# Design review of a minibinder against YtxJ

Target, the bacillithiol system protein YtxJ from Lactobacillales: MIEKITSSIELEELLQDKKDICLITSSNQCSISSLKLSKSVADAKNHSLALYQADVFQVPKLLSLYHLKPTETTILFFENGKLVSKQEL

Starting minibinder, 83 residues: DAAIFAMLSGMTRRQFVEYFQALADIVMAIKDLADDHGDLLSPRMKRRLNRIVDAIAAYQIRIHRIWQRVLARRAAEGLSDDD

Co-folded model of the target and the binder:
Amino acid sequence: MIEKITSSIELEELLQDKKDICLITSSNQCSISSLKLSKSVADAKNHSLALYQADVFQVPKLLSLYHLKPTETTILFFENGKLVSKQEL
Amino acid sequence: DAAIFAMLSGMTRRQFVEYFQALADIVMAIKDLADDHGDLLSPRMKRRLNRIVDAIAAYQIRIHRIWQRVLARRAAEGLSDDD
């Protein structure tokens, strides 16, 4: 199950709890297809990461916080509340 | 909102995304400046920069909401936003 984040505050709370998470960032003008993300989702599940998604048009601070582009789907991996990997798809 | 709606109605989807990205690029530049020169910035100046960042984010949310109304009108009129 992939939970949706609708504010940067929600992400900050997860990271303050030092959780290991996988955050999928994309545009809400393109449907988010788990099939297009199957390799990265499978990798996150194999590492028991909690899966989250966010629409960068609803959470625009993600663009500046992690230097994302709204035209791309980017997967962010956090360990112990810190960003450890950024994968542009 | 009438002026924003009129401006956005003249945009393609690509142009709107580029406009939205340009606003994010401004925020990134502000954050990079604050990080590079943070020791030189007073607490008052840091608060002012944060207010600017927040104002830009609020504007991005507002134009995205208005953009959804532009897209809804185009759909009702049978127009494509792929151009």

The site on the target comprises helical residues Pro60, Lys61, Leu63, Ser64 and Leu65, with loop residues including Gln29, Phe57, His67 and Pro70. The binder meets it with helices 2 and 3. All structures and binding outcomes described here are computed, and none is measured.

Step 1. Val53Gln and Trp67Tyr, both in binder helix 3, are together predicted to be beneficial. Neither position holds a steady target contact before or after, so the effect may be indirect. Elsewhere, the binder's Ala24 backbone gains a hydrogen bond to target Ser64, and its Lys31 reaches target Leu65. This variant becomes the current lead.

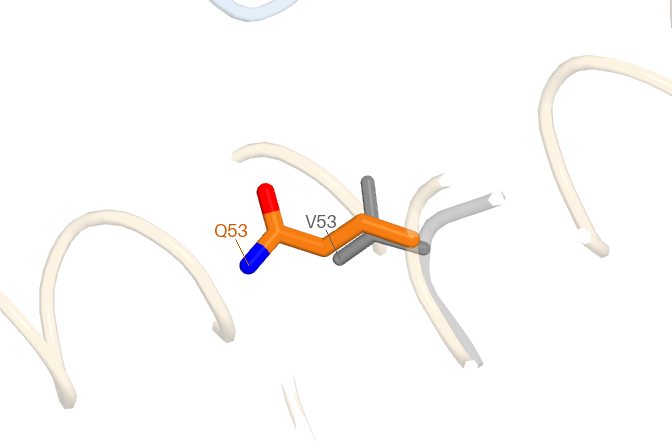
Val53Gln, with the old side chain gray and the new one orange; target residues, blue in close-ups, are too distant to appear here. Throughout, dashed lines are the polar contacts of just the one model drawn; some don't hold up in repeat predictions, and the text doesn't count them.

Step 2. Gln21Met in helix 2 and Ile61Arg in helix 3 are predicted to be neutral, leaving the current lead unchanged. Methionine keeps target Pro70 and adds Leu63, while arginine keeps target Pro60 and adds Gln58. Binder Asn50 gains a hydrogen bond to target Lys61, but binder Val17 and Ala57 lose their contacts, so gains and losses may cancel.

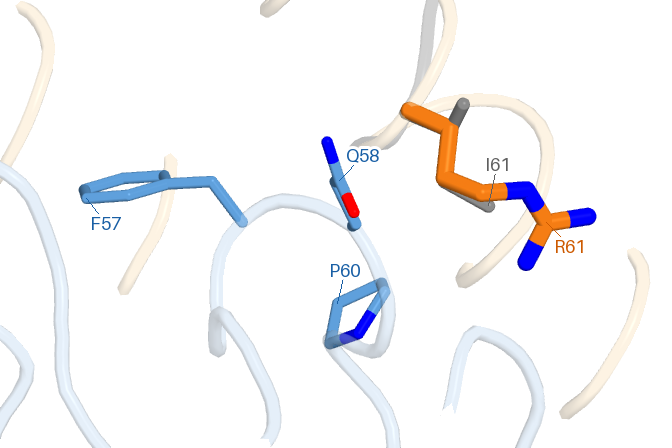
Ile61Arg beside target Phe57, Gln58 and Pro60.

Step 3. For Phe20Asp in helix 2 with Gln68Asp in helix 3, the prediction is strongly deleterious. Binder Phe20 lies against target Phe57, Pro60 and Leu63, whereas binder Gln68 has no stable partner. The variant cannot be placed reliably on the target, probably because a short, charged side chain suits this nonpolar patch poorly.

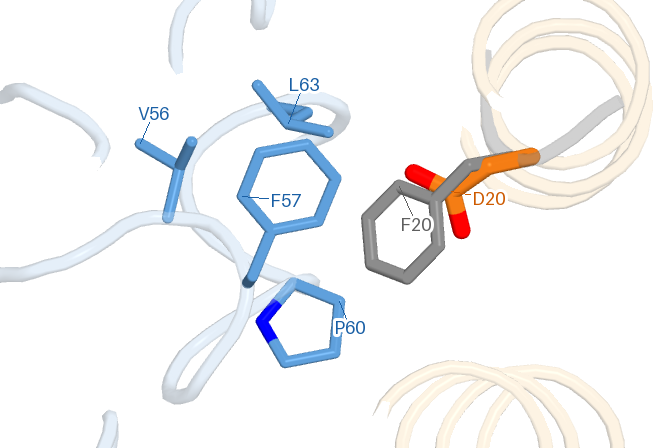
Phe20Asp laid onto the earlier design's pose, with target Val56, Phe57, Pro60 and Leu63.

Step 4. Met28Asn, in helix 2, is predicted to be deleterious. Like methionine, asparagine touches target Ser64 and His67, and it adds hydrogen bonds to that histidine and to the serine's backbone. These contacts do not explain the decline, though a new hydrogen bond must always repay the cost of displacing water.

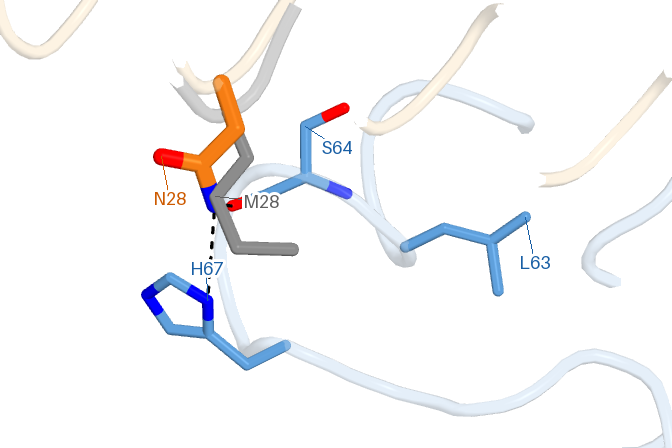
Met28Asn with target Leu63, Ser64 and His67.

Step 5. Combining Phe20Val with Gln60Phe is predicted to be strongly deleterious. Valine shrinks the side chain covering target Phe57, Pro60 and Leu63, while phenylalanine enlarges the helix 3 residue resting on that same proline. No dependable binding arrangement emerges, and lost coverage, crowding or both could be responsible.

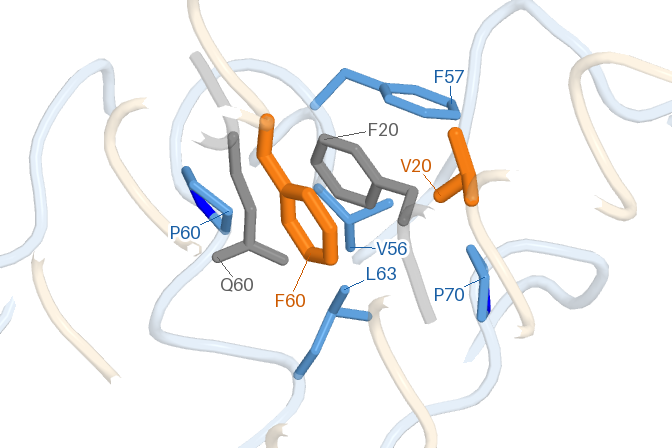
Phe20Val and Gln60Phe with target Val56, Phe57, Pro60, Leu63 and Pro70.

Step 6. Ala24Ser in helix 2 and His64Gln in helix 3 have a deleterious predicted effect. Serine still meets target Leu63 and glutamine still meets target Phe57, but the backbone hydrogen bond from binder position 24 to target Ser64 disappears. That loss, a hydroxyl beside leucine, or removal of the histidine ring could each contribute.

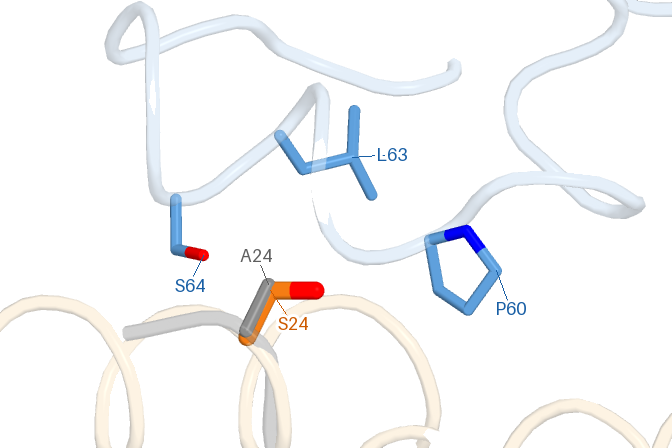
Ala24Ser near target Pro60, Leu63 and Ser64.

Step 7. The prediction for Met28Phe with Ile61Val is neutral, and neither is kept. Phenylalanine takes over methionine's contacts with target Ser64 and His67, and the smaller valine still reaches target Pro60. Both positions appear to allow some variation in hydrophobic size.

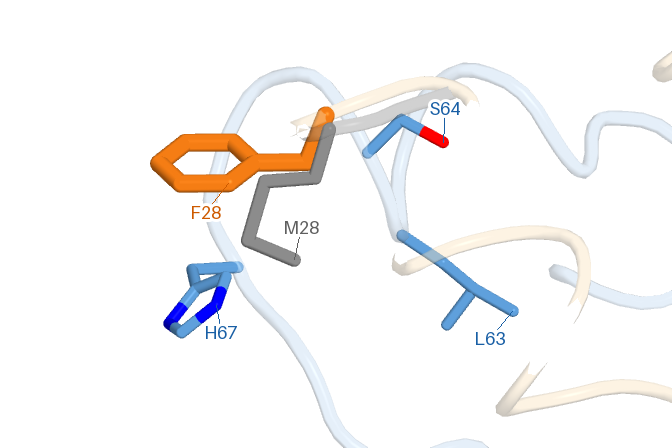
Met28Phe beside target Leu63, Ser64 and His67.

Step 8. Ala24Ser, now paired with Gln60Tyr, is predicted to be strongly deleterious. In the current lead, the alanine engages target Leu63 and Ser64 and the glutamine touches target Pro60; the variant has no trustworthy placement. As in step 5, an aromatic ring at binder position 60 may crowd the proline, but neither step isolates it.

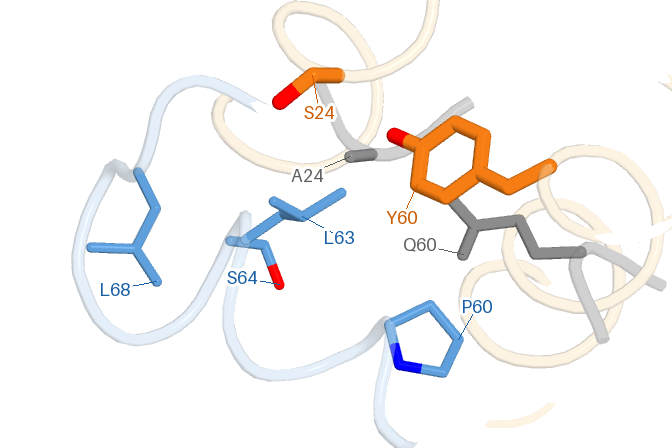
Gln60Tyr and Ala24Ser with target Pro60, Leu63, Ser64 and Leu68.

Step 9. Phe16Gln in helix 2, together with Ile61Val, is predicted to be strongly deleterious. The original side chains contact target Phe57 and Pro60, respectively, and the variant's position on the target is uncertain. Since Ile61Val belongs to a neutral pair in step 7, losing the contact between two aromatic rings is the likelier cause.

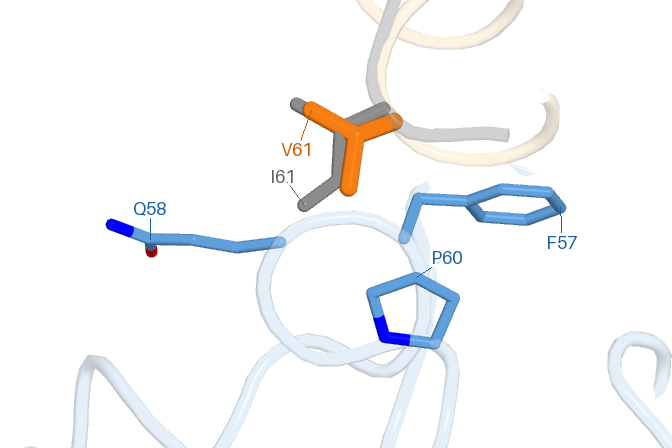
Ile61Val near target Phe57, Gln58 and Pro60.

Step 10. Met28Thr with Ala57Gln is predicted to be neutral, so the current lead stands. Threonine hydrogen-bonds to target Ser64 and stays against His67, while glutamine in helix 3 retains alanine's contact with target Lys61. Binder Val17 gains target Phe57, perhaps offsetting the lost salt bridge between binder Asp54 and target Lys61.

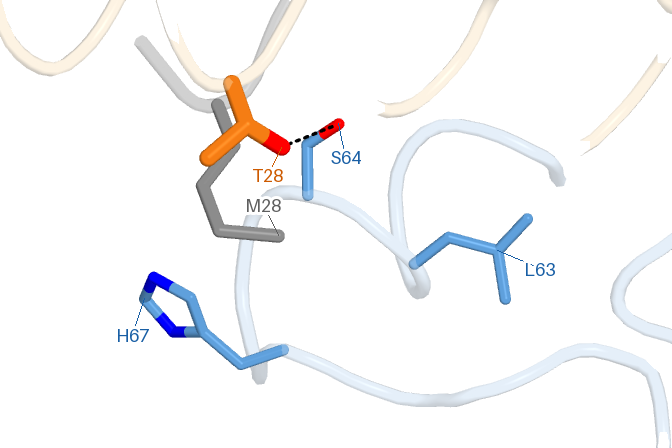
Met28Thr with target Leu63, Ser64 and His67.

Step 11. Val27Gly and Lys31Leu, a turn apart in helix 2, are predicted to be beneficial, and both enter the current lead. Glycine nearly gives up valine's contact with target Ser64, while leucine covers both that serine and lysine's former partner, target Leu65. Binder Gln53 also replaces binder Ala57 against target Lys61. Pairing leucine with leucine plausibly helps, and glycine may make room, but their contributions are not separated.

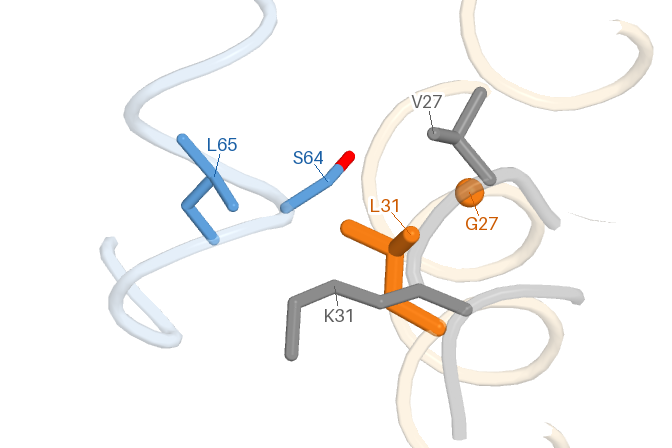
Lys31Leu and Val27Gly beside target Ser64 and Leu65.

Step 12. Gln21Leu plus Gln53Glu gives a deleterious prediction. Leucine preserves the contact with target Pro70, and glutamate stays against target Lys61 while adding a salt bridge to it. The contacts look no poorer and leave the result unexplained.

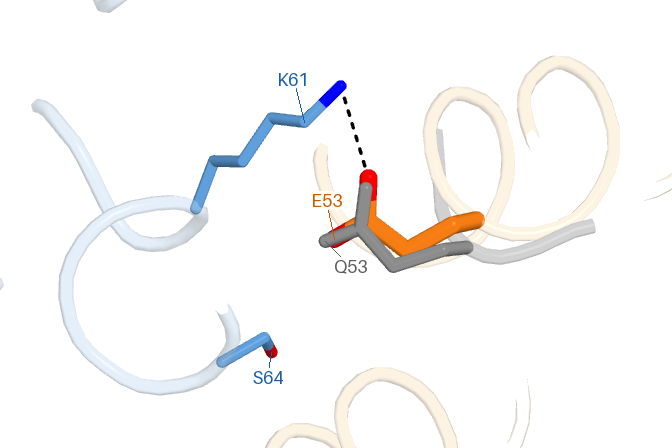
Gln53Glu with target Lys61 and Ser64.

Step 13. In helix 2, Val17Gln and Gly27Thr are predicted to be strongly deleterious. Position 17 trades nonpolar contact with target Pro70 for a hydrogen bond to target Gln29, and threonine settles against target Ser64. Binder Ala24 loses its backbone hydrogen bond to that serine, and binder Ala57 replaces Gln53 against target Lys61. Either mutation may disturb how the helices sit.

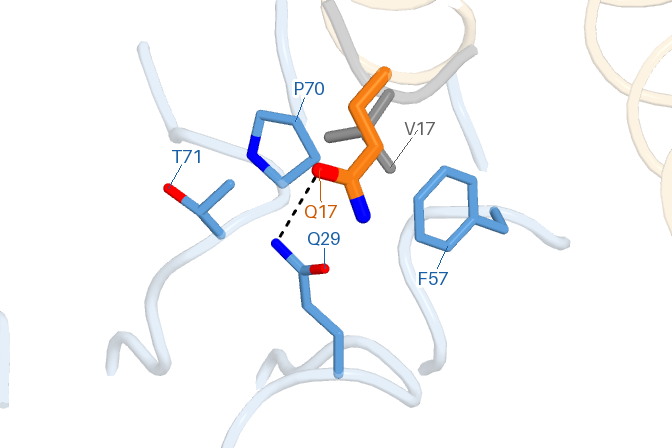
Val17Gln among target Gln29, Phe57, Pro70 and Thr71.

Step 14. Ala57Lys alone is predicted to be strongly deleterious. Alanine only grazes target Pro60 and Lys61, whereas lysine lies against both and hydrogen-bonds to target Ser64. However, target Lys61 loses its contact with binder Gln53 and its salt bridge to binder Asp54. The likely problem is a positive charge placed beside another, since uncharged glutamine is tolerated in step 10 even without that bridge.

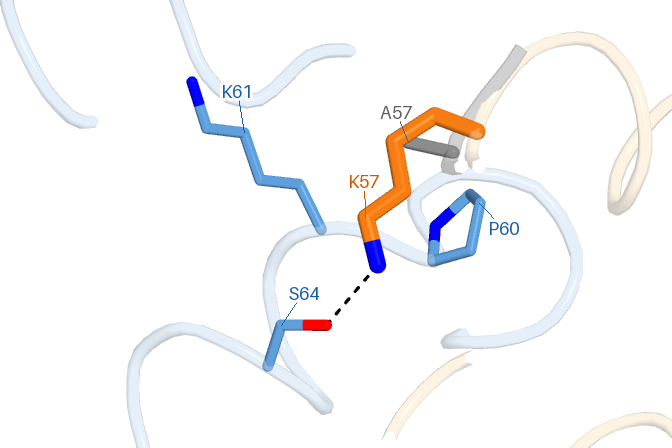
Ala57Lys beside target Pro60, Lys61 and Ser64.

Step 15. On its own, Phe20Gln is predicted to be deleterious. Glutamine holds on to target Phe57 but loses target Pro60 and Leu63. This isolates the value of the phenylalanine, whose broad nonpolar ring seems to span the patch better than glutamine, valine or aspartate can.

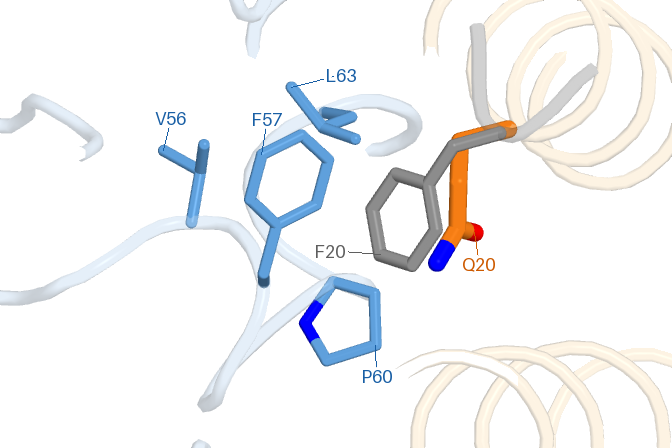
Phe20Gln with target Val56, Phe57, Pro60 and Leu63.

Step 16. Gln53Val, which restores the starting residue, is predicted to be beneficial and joins the current lead. Valine touches target Lys61 as glutamine does, and that lysine gains a hydrogen bond with binder Asn50 and contact with binder Ala57. A compact side chain may let it settle among these neighbours. This suggests that Trp67Tyr accounts for step 1, although the surrounding sequence now differs.

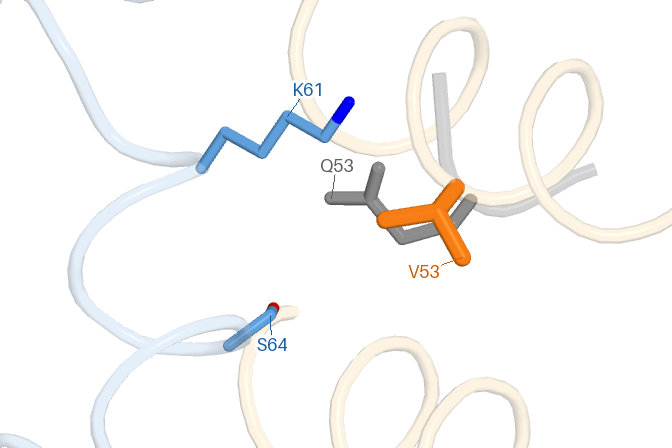
Gln53Val near target Lys61 and Ser64.

Step 17. Met28Gln and Ala57Ser come out neutral in the prediction and are not carried forward. Methionine at this stage touches only target His67; glutamine keeps that contact, adds a hydrogen bond to it and reaches target Ser64. Serine, like alanine, rests against target Lys61. Extra hydrogen bonding at binder position 28 again brings no evident advantage.

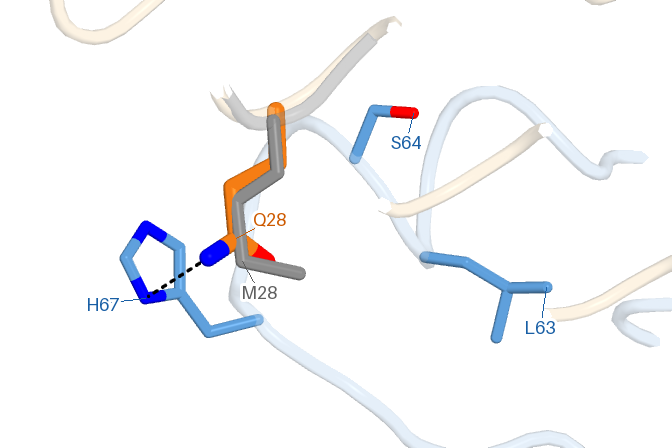
Met28Gln beside target Leu63, Ser64 and His67.

Step 18. Gln60Trp and His64Trp, on successive turns of helix 3, are predicted to be strongly deleterious. They keep their respective partners, target Pro60 and Phe57. Binder Val17 gains target Gln29 and binder Phe20 gains target Pro70, while binder Ala57 leaves target Lys61. The pattern suggests that the bulky rings shift the binder across the site.

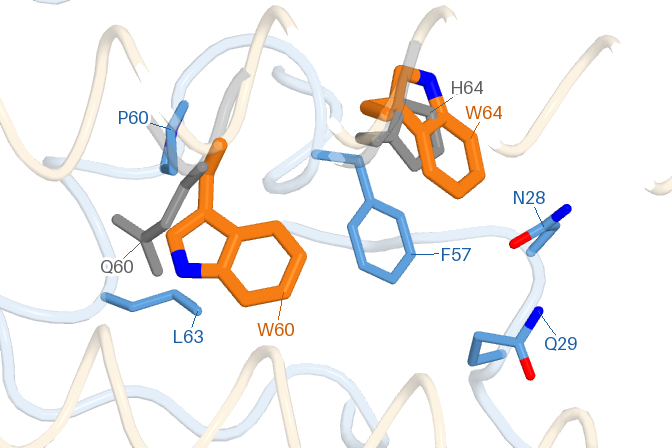
Gln60Trp and His64Trp with target Asn28, Gln29, Phe57, Pro60 and Leu63.

The best design overall is the lead from step 16. It carries Val27Gly, Lys31Leu and Trp67Tyr, a combination predicted to be strongly beneficial relative to the start, and its interface is modelled with confidence.

Final sequence: DAAIFAMLSGMTRRQFVEYFQALADIGMAILDLADDHGDLLSPRMKRRLNRIVDAIAAYQIRIHRIYQRVLARRAAEGLSDDD

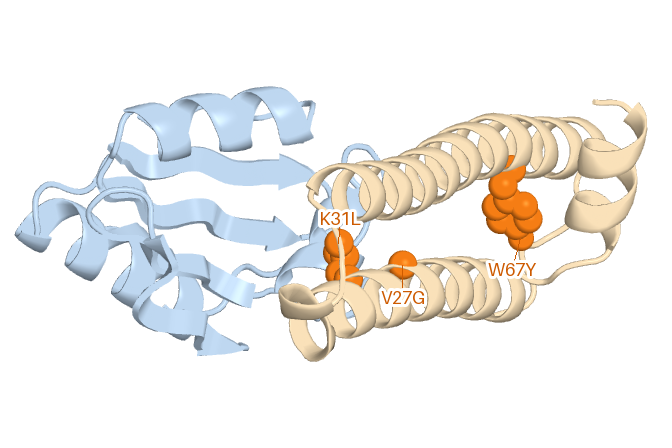
The whole final complex, with the target pale blue, the binder pale orange and side chains that differ from the start as orange spheres.

The predictions favor a binder that covers target Phe57, Pro60 and Leu63 with phenylalanine at position 20. Along the same helix, they favor a small Ala24 against target Leu63 and Ser64, and Gly27 paired with a nonpolar Leu31 over target Ser64 and Leu65. Binder Gln21 meets target Pro70, while binder Met28 and Asp32 engage target His67. Binder Phe16 and Val17 seem worth keeping, though the evidence comes from paired mutations and neither holds a steady contact in the final model.

On helix 3, the predictions favor surrounding target Lys61 with compact Val53 and Ala57, hydrogen-bonding Asn50 and acidic Asp54. The binder's medium-sized Gln60 and Ile61 rest on target Pro60, and its His64 on target Phe57. The binder changes to avoid are small or polar residues at 20, lysine at 57, asparagine at 28 and probably aromatics at 60, which appear only in pairs. An added hydrogen bond or salt bridge does not by itself signal better predicted binding at this site.